# Designing an antibody against peptidyl-tRNA hydrolase

The target, peptidyl-tRNA hydrolase: MALKLYIAVLDEMPDFMVPTLVAHAVLAAHLQFVQDADAESYKNWLEHSFRKVVVKVNQKEFDKIAQLKCYLGHESTVLDAKKSCAVVFPISQDTIPNVLKFAKMWKPMLN

The starting antibody Fv: VH: EVQLVESGGGLVQPGGSLRLSCAASGYTFSGGYLHWVRQAPGKGLEWVGYNFPSSGITNYNEKFKGRFTISSDKSKNTAYLQMNSLRAEDTAVYYCSRERSLNSLAYWGQGTLVTVSS VL: DIQMTQSPSSLSASVGDRVTITCRASQAVSNFLAWYQQKPGKAPKLLIYSASTLQTGVPSRFSGSGSGTDFTLTISSLQPEDFATYYCQEGLWIPNTFGQGTKVEIK

The two are predicted to dock like this:
């Protein structure tokens, strides 16, 4: 039962900003999640799985994912600094909510 | 030994305000999620929200947002629930609780009763 | 909001009986599921977290199983001190939601 850390990126985010947005959001989420000394599930993911999945989502999907246990990030220079990246607390893939299960892997737009 | 002690409950009129306190000891206060849960007389448990003291991250049950504010003071190892615009249906025992993992609640205070009536 | 439905709402059983309480979530909650015991006039006590992990100090006759939407609390051999109301609670969604409770009475 491998745990995965899902990172949802709003499809409105300019592609060139996504790598830095994700890097910032994951680092910030880590600083929050690791501070909980009793976060056995987070520590298990950190030490054993360490798997991450970046998904691209529309606004409706993002709003639903934001209701999960997650860290919400943004880029201050676009989209009026609205929340545009959600780092979901590590969860088991075999029992995840459908909004994550059916989300598509993030890929840049082809030119 | 983790200990949580709620205080500040009492009788208040509808439309009034009350601030509940949760004094915590026996763990690193800044590093644990602290939740508020209420229970109306003879009823089940209802989640109010949580705060993470070191970061200030707070989440609420939407039905209370705007009327209730959750906060903490790291220097006093104390969490607070500020309740405004109180209604009769807010009558309940209010518990503070420290999270174990995955929003499960391992450590509970004994609760403080809030009664909202004329 | 997630709906958490417990079954049954109450039951009576004899000392030594195997007791099973179920909890169904209206949407998947992964293993973010906890079980609590509450006795009259007392705060809830955590029995099980992460769906199946026994909290420290809880007797081994308590066990939890399930994932996703369907969860079960089992008491393998009911004891007189197990008279209480039992609640499930999901912790994945905001708001966190408790089930309505199951009252266990000892015959």
């Amino acid at each position: 039962m491998a745990l995965k850390l899902y990172i949802a990126v709003l499809d409105e985010m300019p592609d060139f900003m996504v790598p830095t947005l994700v890097a910032h959001a994951v680092l910030a989420a880590h600083l929050q999640f690791v501070q909980d000394a009793d976060a056995e599930s987070y520590k298990n993911w950190l030490e054993h799985s360490f798997r991450k999945v970046v998904v691209k989502v529309n606004q409706k999907e993002f709003d639903k994912i934001a209701q999960l246990k997650c860290y919400l990030g943004h880029e201050s220079t676009v989209l009026d600094a609205k929340k545009s990246c959600a780092v979901v607390f590590p969860i088991s893939q075999d029992t995840i909510p459908n909004v994550l299960k059916f989300a598509k892997m993030w890929k840049p737009m082809l030119n | 030994e983790v200990q949580l002690v709620e205080s500040g409950g009492g009788l208040v009129q509808p439309g009034g305000s009350l601030r509940l306190s949760c004094a915590a000891s026996g763990y690193t206060f800044s590093g644990g999620y602290l939740h508020w849960v209420r229970q109306a007389p003879g009823k089940g448990l209802e989640w109010v929200g949580y705060n993470f003291p070191s970061s200030g991250i707070t989440n609420y049950n939407e039905k209370f947002k705007g009327r209730f504010t959750i906060s903490s003071d790291k220097s006093k190892n104390t969490a607070y629930l500020q309740m405004n615009s109180l209604r009769a249906e807010d009558t309940a025992v209010y518990y503070c609780s420290r999270e174990r993992s995955l929003n499960s609640l391992a450590y509970w205070g004994q609760g403080t009763l809030v009664t909202v009536s004329s | 909001d997630i709906q958490m439905t417990q079954s049954p709402s109450s039951l009576s059983a004899s000392v030594g009986d195997r007791v099973t309480i179920t909890c169904r979530a209206s949407q998947a909650v992964s293993n973010f599921l906890a079980w609590y015991q509450q006795k009259p006039g007392k705060a809830p006590k955590l029995l099980i977290y992460s769906a199946s992990t026994l909290q420290t100090g809880v007797p081994s006759r308590f066990s939890g199983s399930g994932s996703g939407t369907d969860f079960t609390l089992t008491i393998s051999s009911l004891q007189p001190e197990d008279f209480a109301t039992y609640y499930c609670q999901e912790g994945l969604w905001i708001p966190n939601t408790f089930g309505q409770g199951t009252k266990v009475e000892i015959k």

The heavy chain mainly faces a polar, acidic stretch of the target, including Q32, Q35, D36, D38 and E40. The light chain covers target K64 to K69 and the largely hydrophobic F89, I91, T95 and P97. Antibody residues are marked heavy or light, and numbering is sequential along each chain.

All structures and binding changes here are computed, not measured. Each round alters the parent, the best design so far.

## Round 1: heavy G31N + R100K + L102I, light N31D

Heavy R100 forms a salt bridge with target E40, and heavy L102 rests against target S41 and F89. Heavy G31 and light N31 only graze the surface. Does this variant gain or lose affinity?

It loses heavily in the prediction. No reliable complex emerges, and the substitutions' effects cannot be separated.

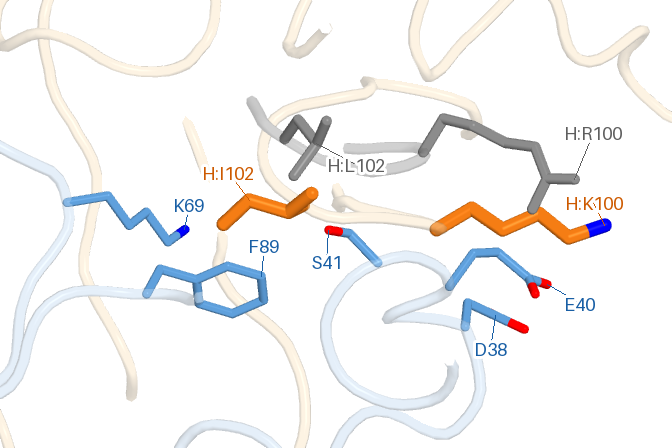
Heavy R100K + L102I, with old side chains gray, new ones orange, and target D38, E40, S41, K69 and F89 blue. These views use one predicted model apiece and draw its polar contacts as dashes; the text counts only contacts that most of the models share.

## Round 2: heavy Y33S + F52Y, light L92K + W93A

The two heavy-chain rings meet target Q32 and D36, while light L92 and W93 both cover target L68 and P97. Is the variant stronger or weaker than the parent?

Much weaker, as modelled, and its placement is uncertain. Removing two rings and adding charge at a hydrophobic patch probably costs packing.

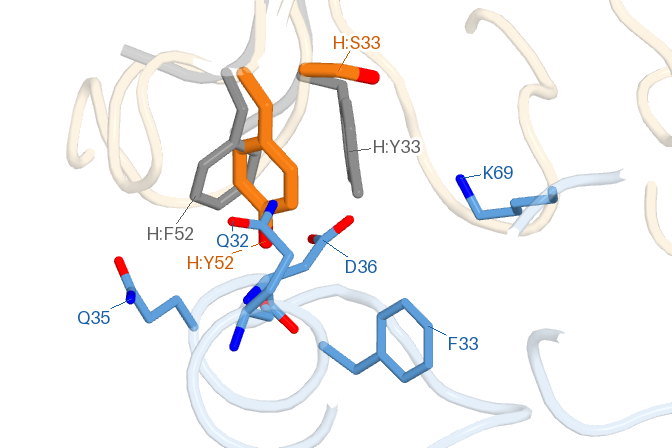
Heavy F52Y + Y33S, overlaid on the parent's pose, near target Q32, Q35 and D36.

## Round 3: heavy F52M + E99Y + S101G + N103L

Heavy E99 and N103 hold target K69 by a salt bridge and a hydrogen bond. Heavy F52 lies against target Q32, Q35 and D36, and heavy S101 skims target D38 to S41. Is it true that these substitutions impair recognition?

Yes, predicted recognition suffers badly. There is no dependable structure to inspect, but losing both partners of target K69 may contribute.

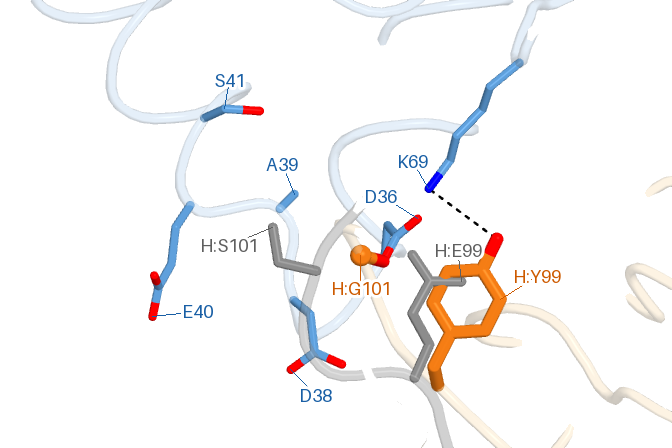
Heavy E99Y + S101G near target D36, D38, E40 and K69.

## Round 4: heavy I57F

Heavy I57, in CDR-H2, sits against target Q32 and Y71. Does phenylalanine raise or lower affinity?

It sharply lowers predicted affinity. The ring only brushes target Q32 and C70, suggesting that it fits less well than branched isoleucine.

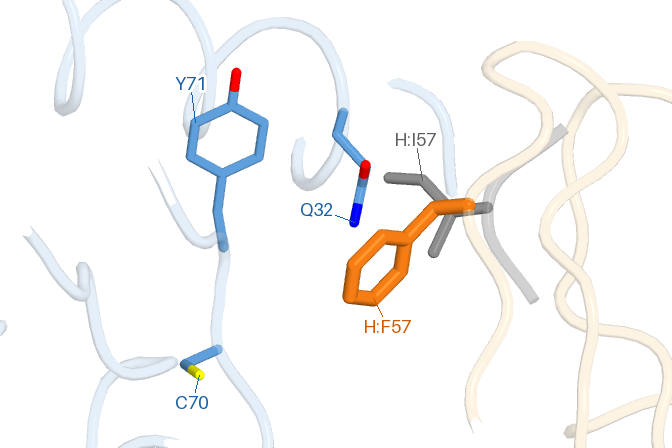
Heavy I57F beside target Q32, C70 and Y71.

## Round 5: heavy R100G

Heavy R100, in CDR-H3, pairs with target E40. Does glycine make a stronger or weaker binder?

A far weaker one is predicted, with no settled binding position. Glycine removes the positive charge facing this acidic patch and may also loosen the loop.

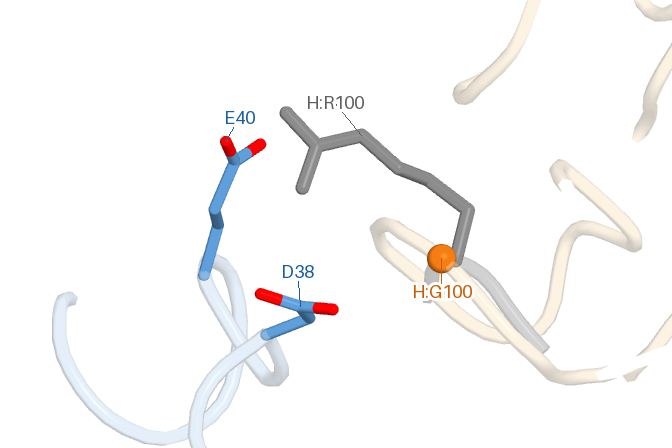
Heavy R100G, overlaid on the parent's pose, with target D38 and E40.

## Round 6: heavy Y33D

Heavy Y33, in CDR-H1, hydrogen-bonds to target Q32 and leans on target D36. Would aspartate impair recognition?

Yes, severely, by prediction. The geometry is unresolved, but an acid probably repels target D36 while giving up the ring's packing.

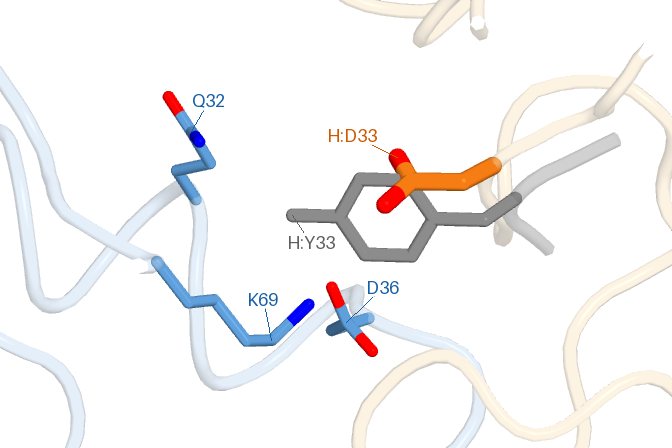
Heavy Y33D near target Q32, D36 and K69.

## Round 7: heavy L102P

Heavy L102, in CDR-H3, contacts target S41 and F89. Is affinity gained or lost with proline?

Much of the computed affinity is lost, and no clear pose is found. Proline restricts the backbone and may distort the loop.

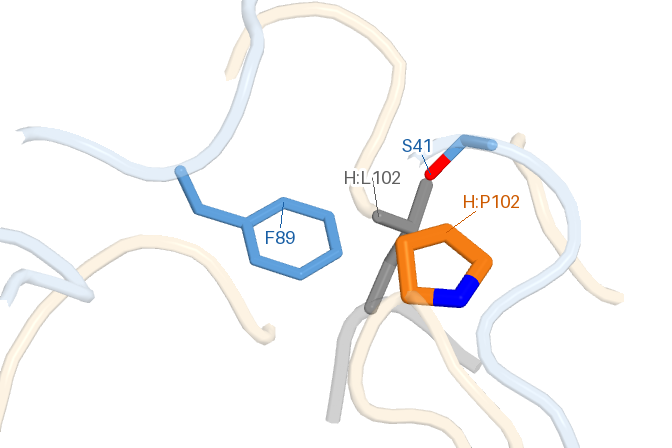
Heavy L102P beside target S41 and F89.

## Round 8: heavy G31S

Heavy G31, in CDR-H1, lightly touches target Q35, D36 and A37. Is the serine variant stronger or weaker?

Stronger in the prediction, so it becomes the parent. Heavy S31 makes a backbone-to-backbone hydrogen bond with target A37, although light F32 loses its packing against target K69. Serine, less flexible than glycine, may steady the loop.

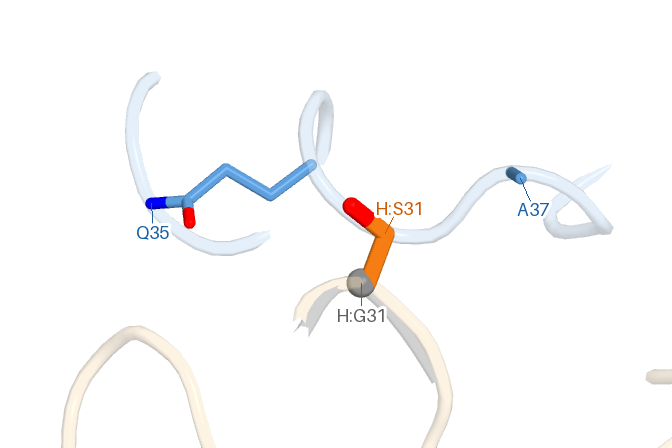
Heavy G31S with target Q35 and A37.

## Round 9: heavy L102K

In this parent, heavy L102 rests on target F89. Is it true that lysine would impair recognition?

Yes, modelled recognition declines. Heavy K102 makes only glancing contact with target S41 and F89, so lost hydrophobic packing is a plausible cause.

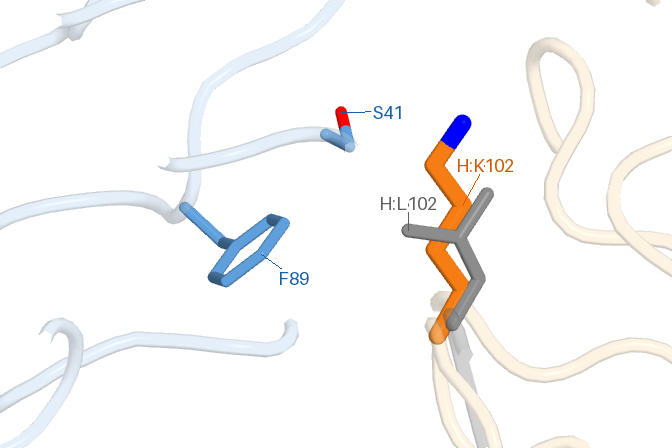
Heavy L102K beside target S41 and F89.

## Round 10: heavy S54D + S55L + S104T, light N31D

Heavy S54 and S55 hydrogen-bond to target Q35 and Q32, respectively. Heavy S104 has no lasting target contact, and light N31 grazes target T95. Does affinity rise or fall?

Predicted affinity falls steeply. The complex cannot be modelled reliably, though disrupting the CDR-H2 hydrogen bonds could explain the loss.

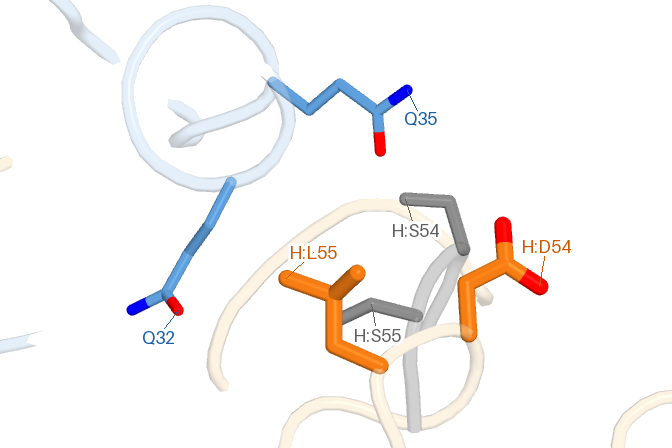
Heavy S55L + S54D near target Q32 and Q35.

## Round 11: heavy F52Y, light Q27M + A28S + F32Y

Heavy F52 covers target Q32, Q35 and D36. In CDR-L1, light Q27 hydrogen-bonds to target K64, light A28 skims target T95 to P97, and light F32 meets target F89 and I91. Is this variant stronger or weaker?

Far weaker, as computed, with no trustworthy pose. The tyrosine hydroxyls may crowd closely packed sites, but neither is tested alone.

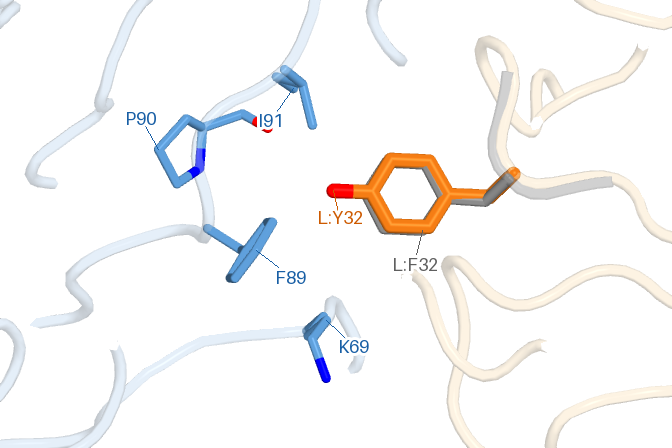
Light F32Y, overlaid on the parent's pose, with target K69, F89, P90 and I91.

## Round 12: light L92M

Light L92, in CDR-L3, nestles against target L68 and P97 and shares a backbone hydrogen bond with target K69. Would methionine harm recognition?

Yes, the predicted harm is large. Methionine keeps those contacts and adds target I91, and light F32 regains target K69, but light S30 loses its backbone bond to target T95. A shift in CDR-L1 is possible, though the contacts hardly explain so large a drop.

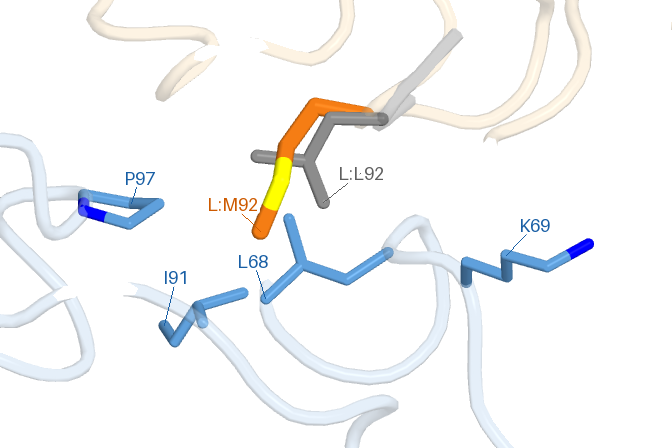
Light L92M among target L68, K69, I91 and P97.

## Round 13: heavy R98K + L102K + S104T, light N31D

Heavy R98 forms a salt bridge with target D38, and heavy L102 meets target F89. Heavy S104 lacks a steady target partner, and light N31 brushes target T95. Does the variant gain or lose affinity?

It gains predicted affinity, and all four substitutions carry forward. Heavy K98 keeps the salt bridge, while the other three make little or no contact. Light S30 and L92 now pack against target I91, and light F32 against target K69.

Because heavy L102K alone is unfavorable, its companions probably compensate, perhaps by reseating the interface. No single one can be credited.

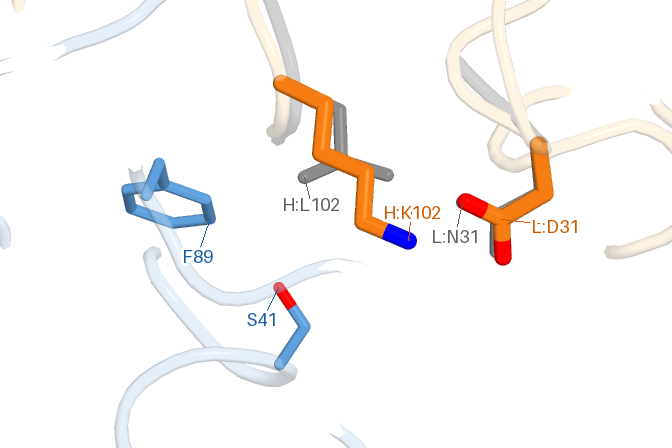
Heavy L102K + light N31D, with target S41 and F89.

## Round 14: light Q27W

Light Q27 hydrogen-bonds to target K64. Does tryptophan make a stronger or weaker binder?

Neither: it is predicted to be about on par, so the parent stays. The ring lies against target K64, perhaps making up for the hydrogen bond, while the light-chain packing gained in round 13 disappears.

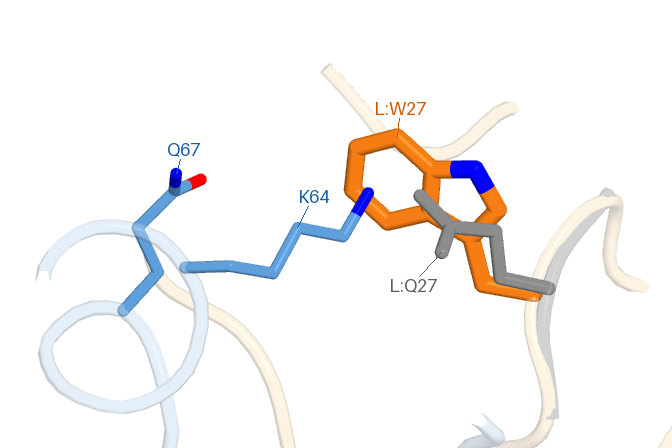
Light Q27W near target K64 and Q67.

## Round 15: heavy N103L

Heavy N103, in CDR-H3, now only just reaches target K69. Is it true that leucine would impair recognition?

Yes, computed recognition drops sharply. Heavy L103 and Y33 both gain packing against target K69. However, heavy S55 loses its hydrogen bond to target Q32, heavy R100 a salt bridge to target D38, and light S30 its packing with target I91. Accommodating leucine seems to disturb contacts across the interface.

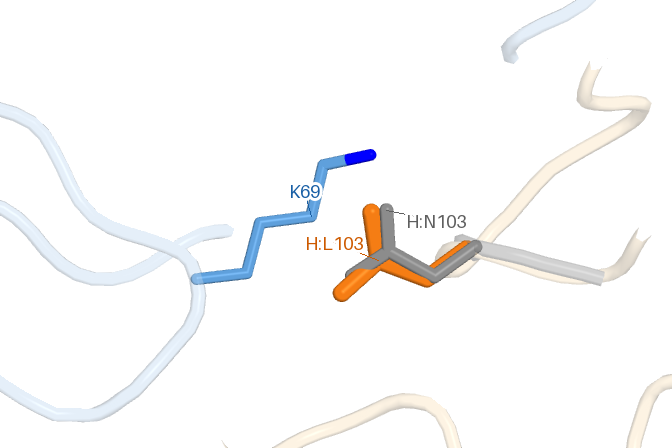
Heavy N103L beside target K69.

## Round 16: heavy S101D

Heavy S101, in CDR-H3, makes faint contact with target D38. Does aspartate raise or lower affinity?

It raises predicted affinity, giving a new parent. Heavy D101 sits against target A39 and hydrogen-bonds to the backbone of target E40 and S41, and to that serine's side chain. Heavy R100 trades its salt bridge to target D38 for packing against target E40, and heavy K102 settles against target S41.

Backbone amides and a hydroxyl are good partners for a carboxylate, which probably outweighs repulsion from the nearby acids.

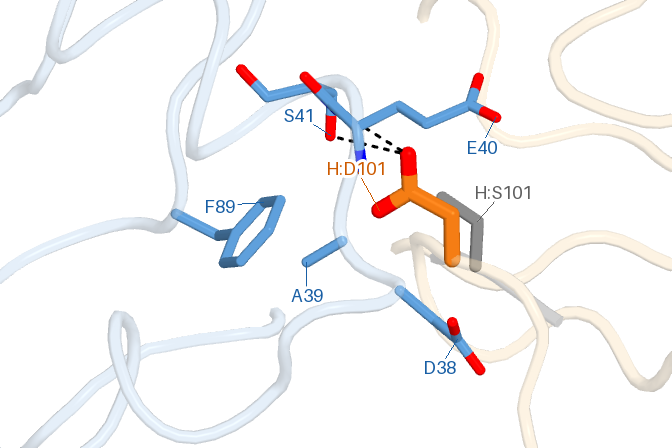
Heavy S101D with target D38, A39, E40 and S41.

## Round 17: heavy S31T

Heavy S31 now merely skims target Q35 and D36. Is the threonine variant stronger or weaker?

Neither: modelled binding is about the same, and the parent is kept. Threonine packs against target Q35, a contact that apparently adds little.

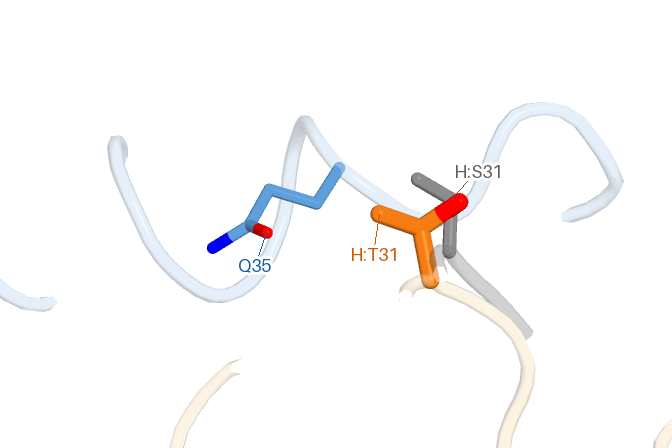
Heavy S31T beside target Q35.

## The final design

The best design comes from round 16, carrying heavy G31S + R98K + S101D + L102K + S104T and light N31D. It is predicted to bind far better than the start, with a confidently modelled interface.

Its sequence: VH: EVQLVESGGGLVQPGGSLRLSCAASGYTFSSGYLHWVRQAPGKGLEWVGYNFPSSGITNYNEKFKGRFTISSDKSKNTAYLQMNSLRAEDTAVYYCSKERDKNTLAYWGQGTLVTVSS VL: DIQMTQSPSSLSASVGDRVTITCRASQAVSDFLAWYQQKPGKAPKLLIYSASTLQTGVPSRFSGSGSGTDFTLTISSLQPEDFATYYCQEGLWIPNTFGQGTKVEIK

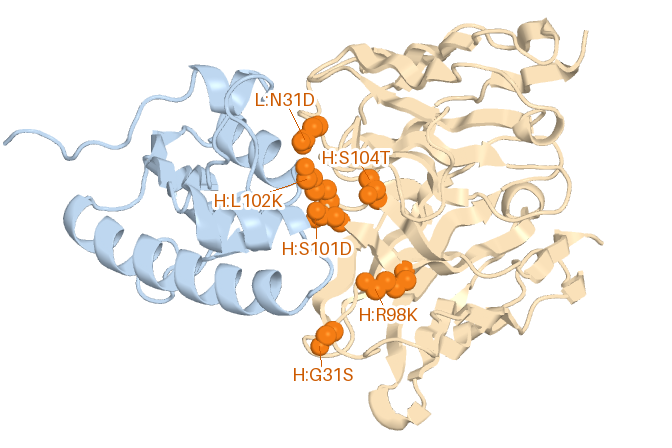
The final complex, with the target pale blue, the antibody pale orange and side chains that differ from the start as orange spheres.

## What this target wants

In CDR-H3, the predictions favor positive charges at heavy 98 and 100 for target D38 and E40, with aspartate at heavy 101 accepting hydrogen bonds from target E40 and S41. Heavy E99 pairs with target K69, and heavy 103 prefers asparagine to leucine. Lysine at heavy 102 is favored only in combination.

Around target Q32 to D36, the preferred models keep aromatic heavy Y33 and F52, small polar heavy S54 and S55, and branched heavy I57, with serine or threonine at heavy 31. Hydrophobic light F32, L92 and W93 cover target L68, F89, I91 and P97, while light S30, L92 and I94 supply backbone hydrogen bonds. Several of these are changed only in groups, or never, so their individual importance is uncertain. Light 27 accepts glutamine or tryptophan.

The predictions argue against aspartate at heavy 33, phenylalanine at heavy 57, glycine at heavy 100, proline at heavy 102 and methionine at light 92. They also discourage extra local packing that comes at the expense of hydrogen bonds elsewhere.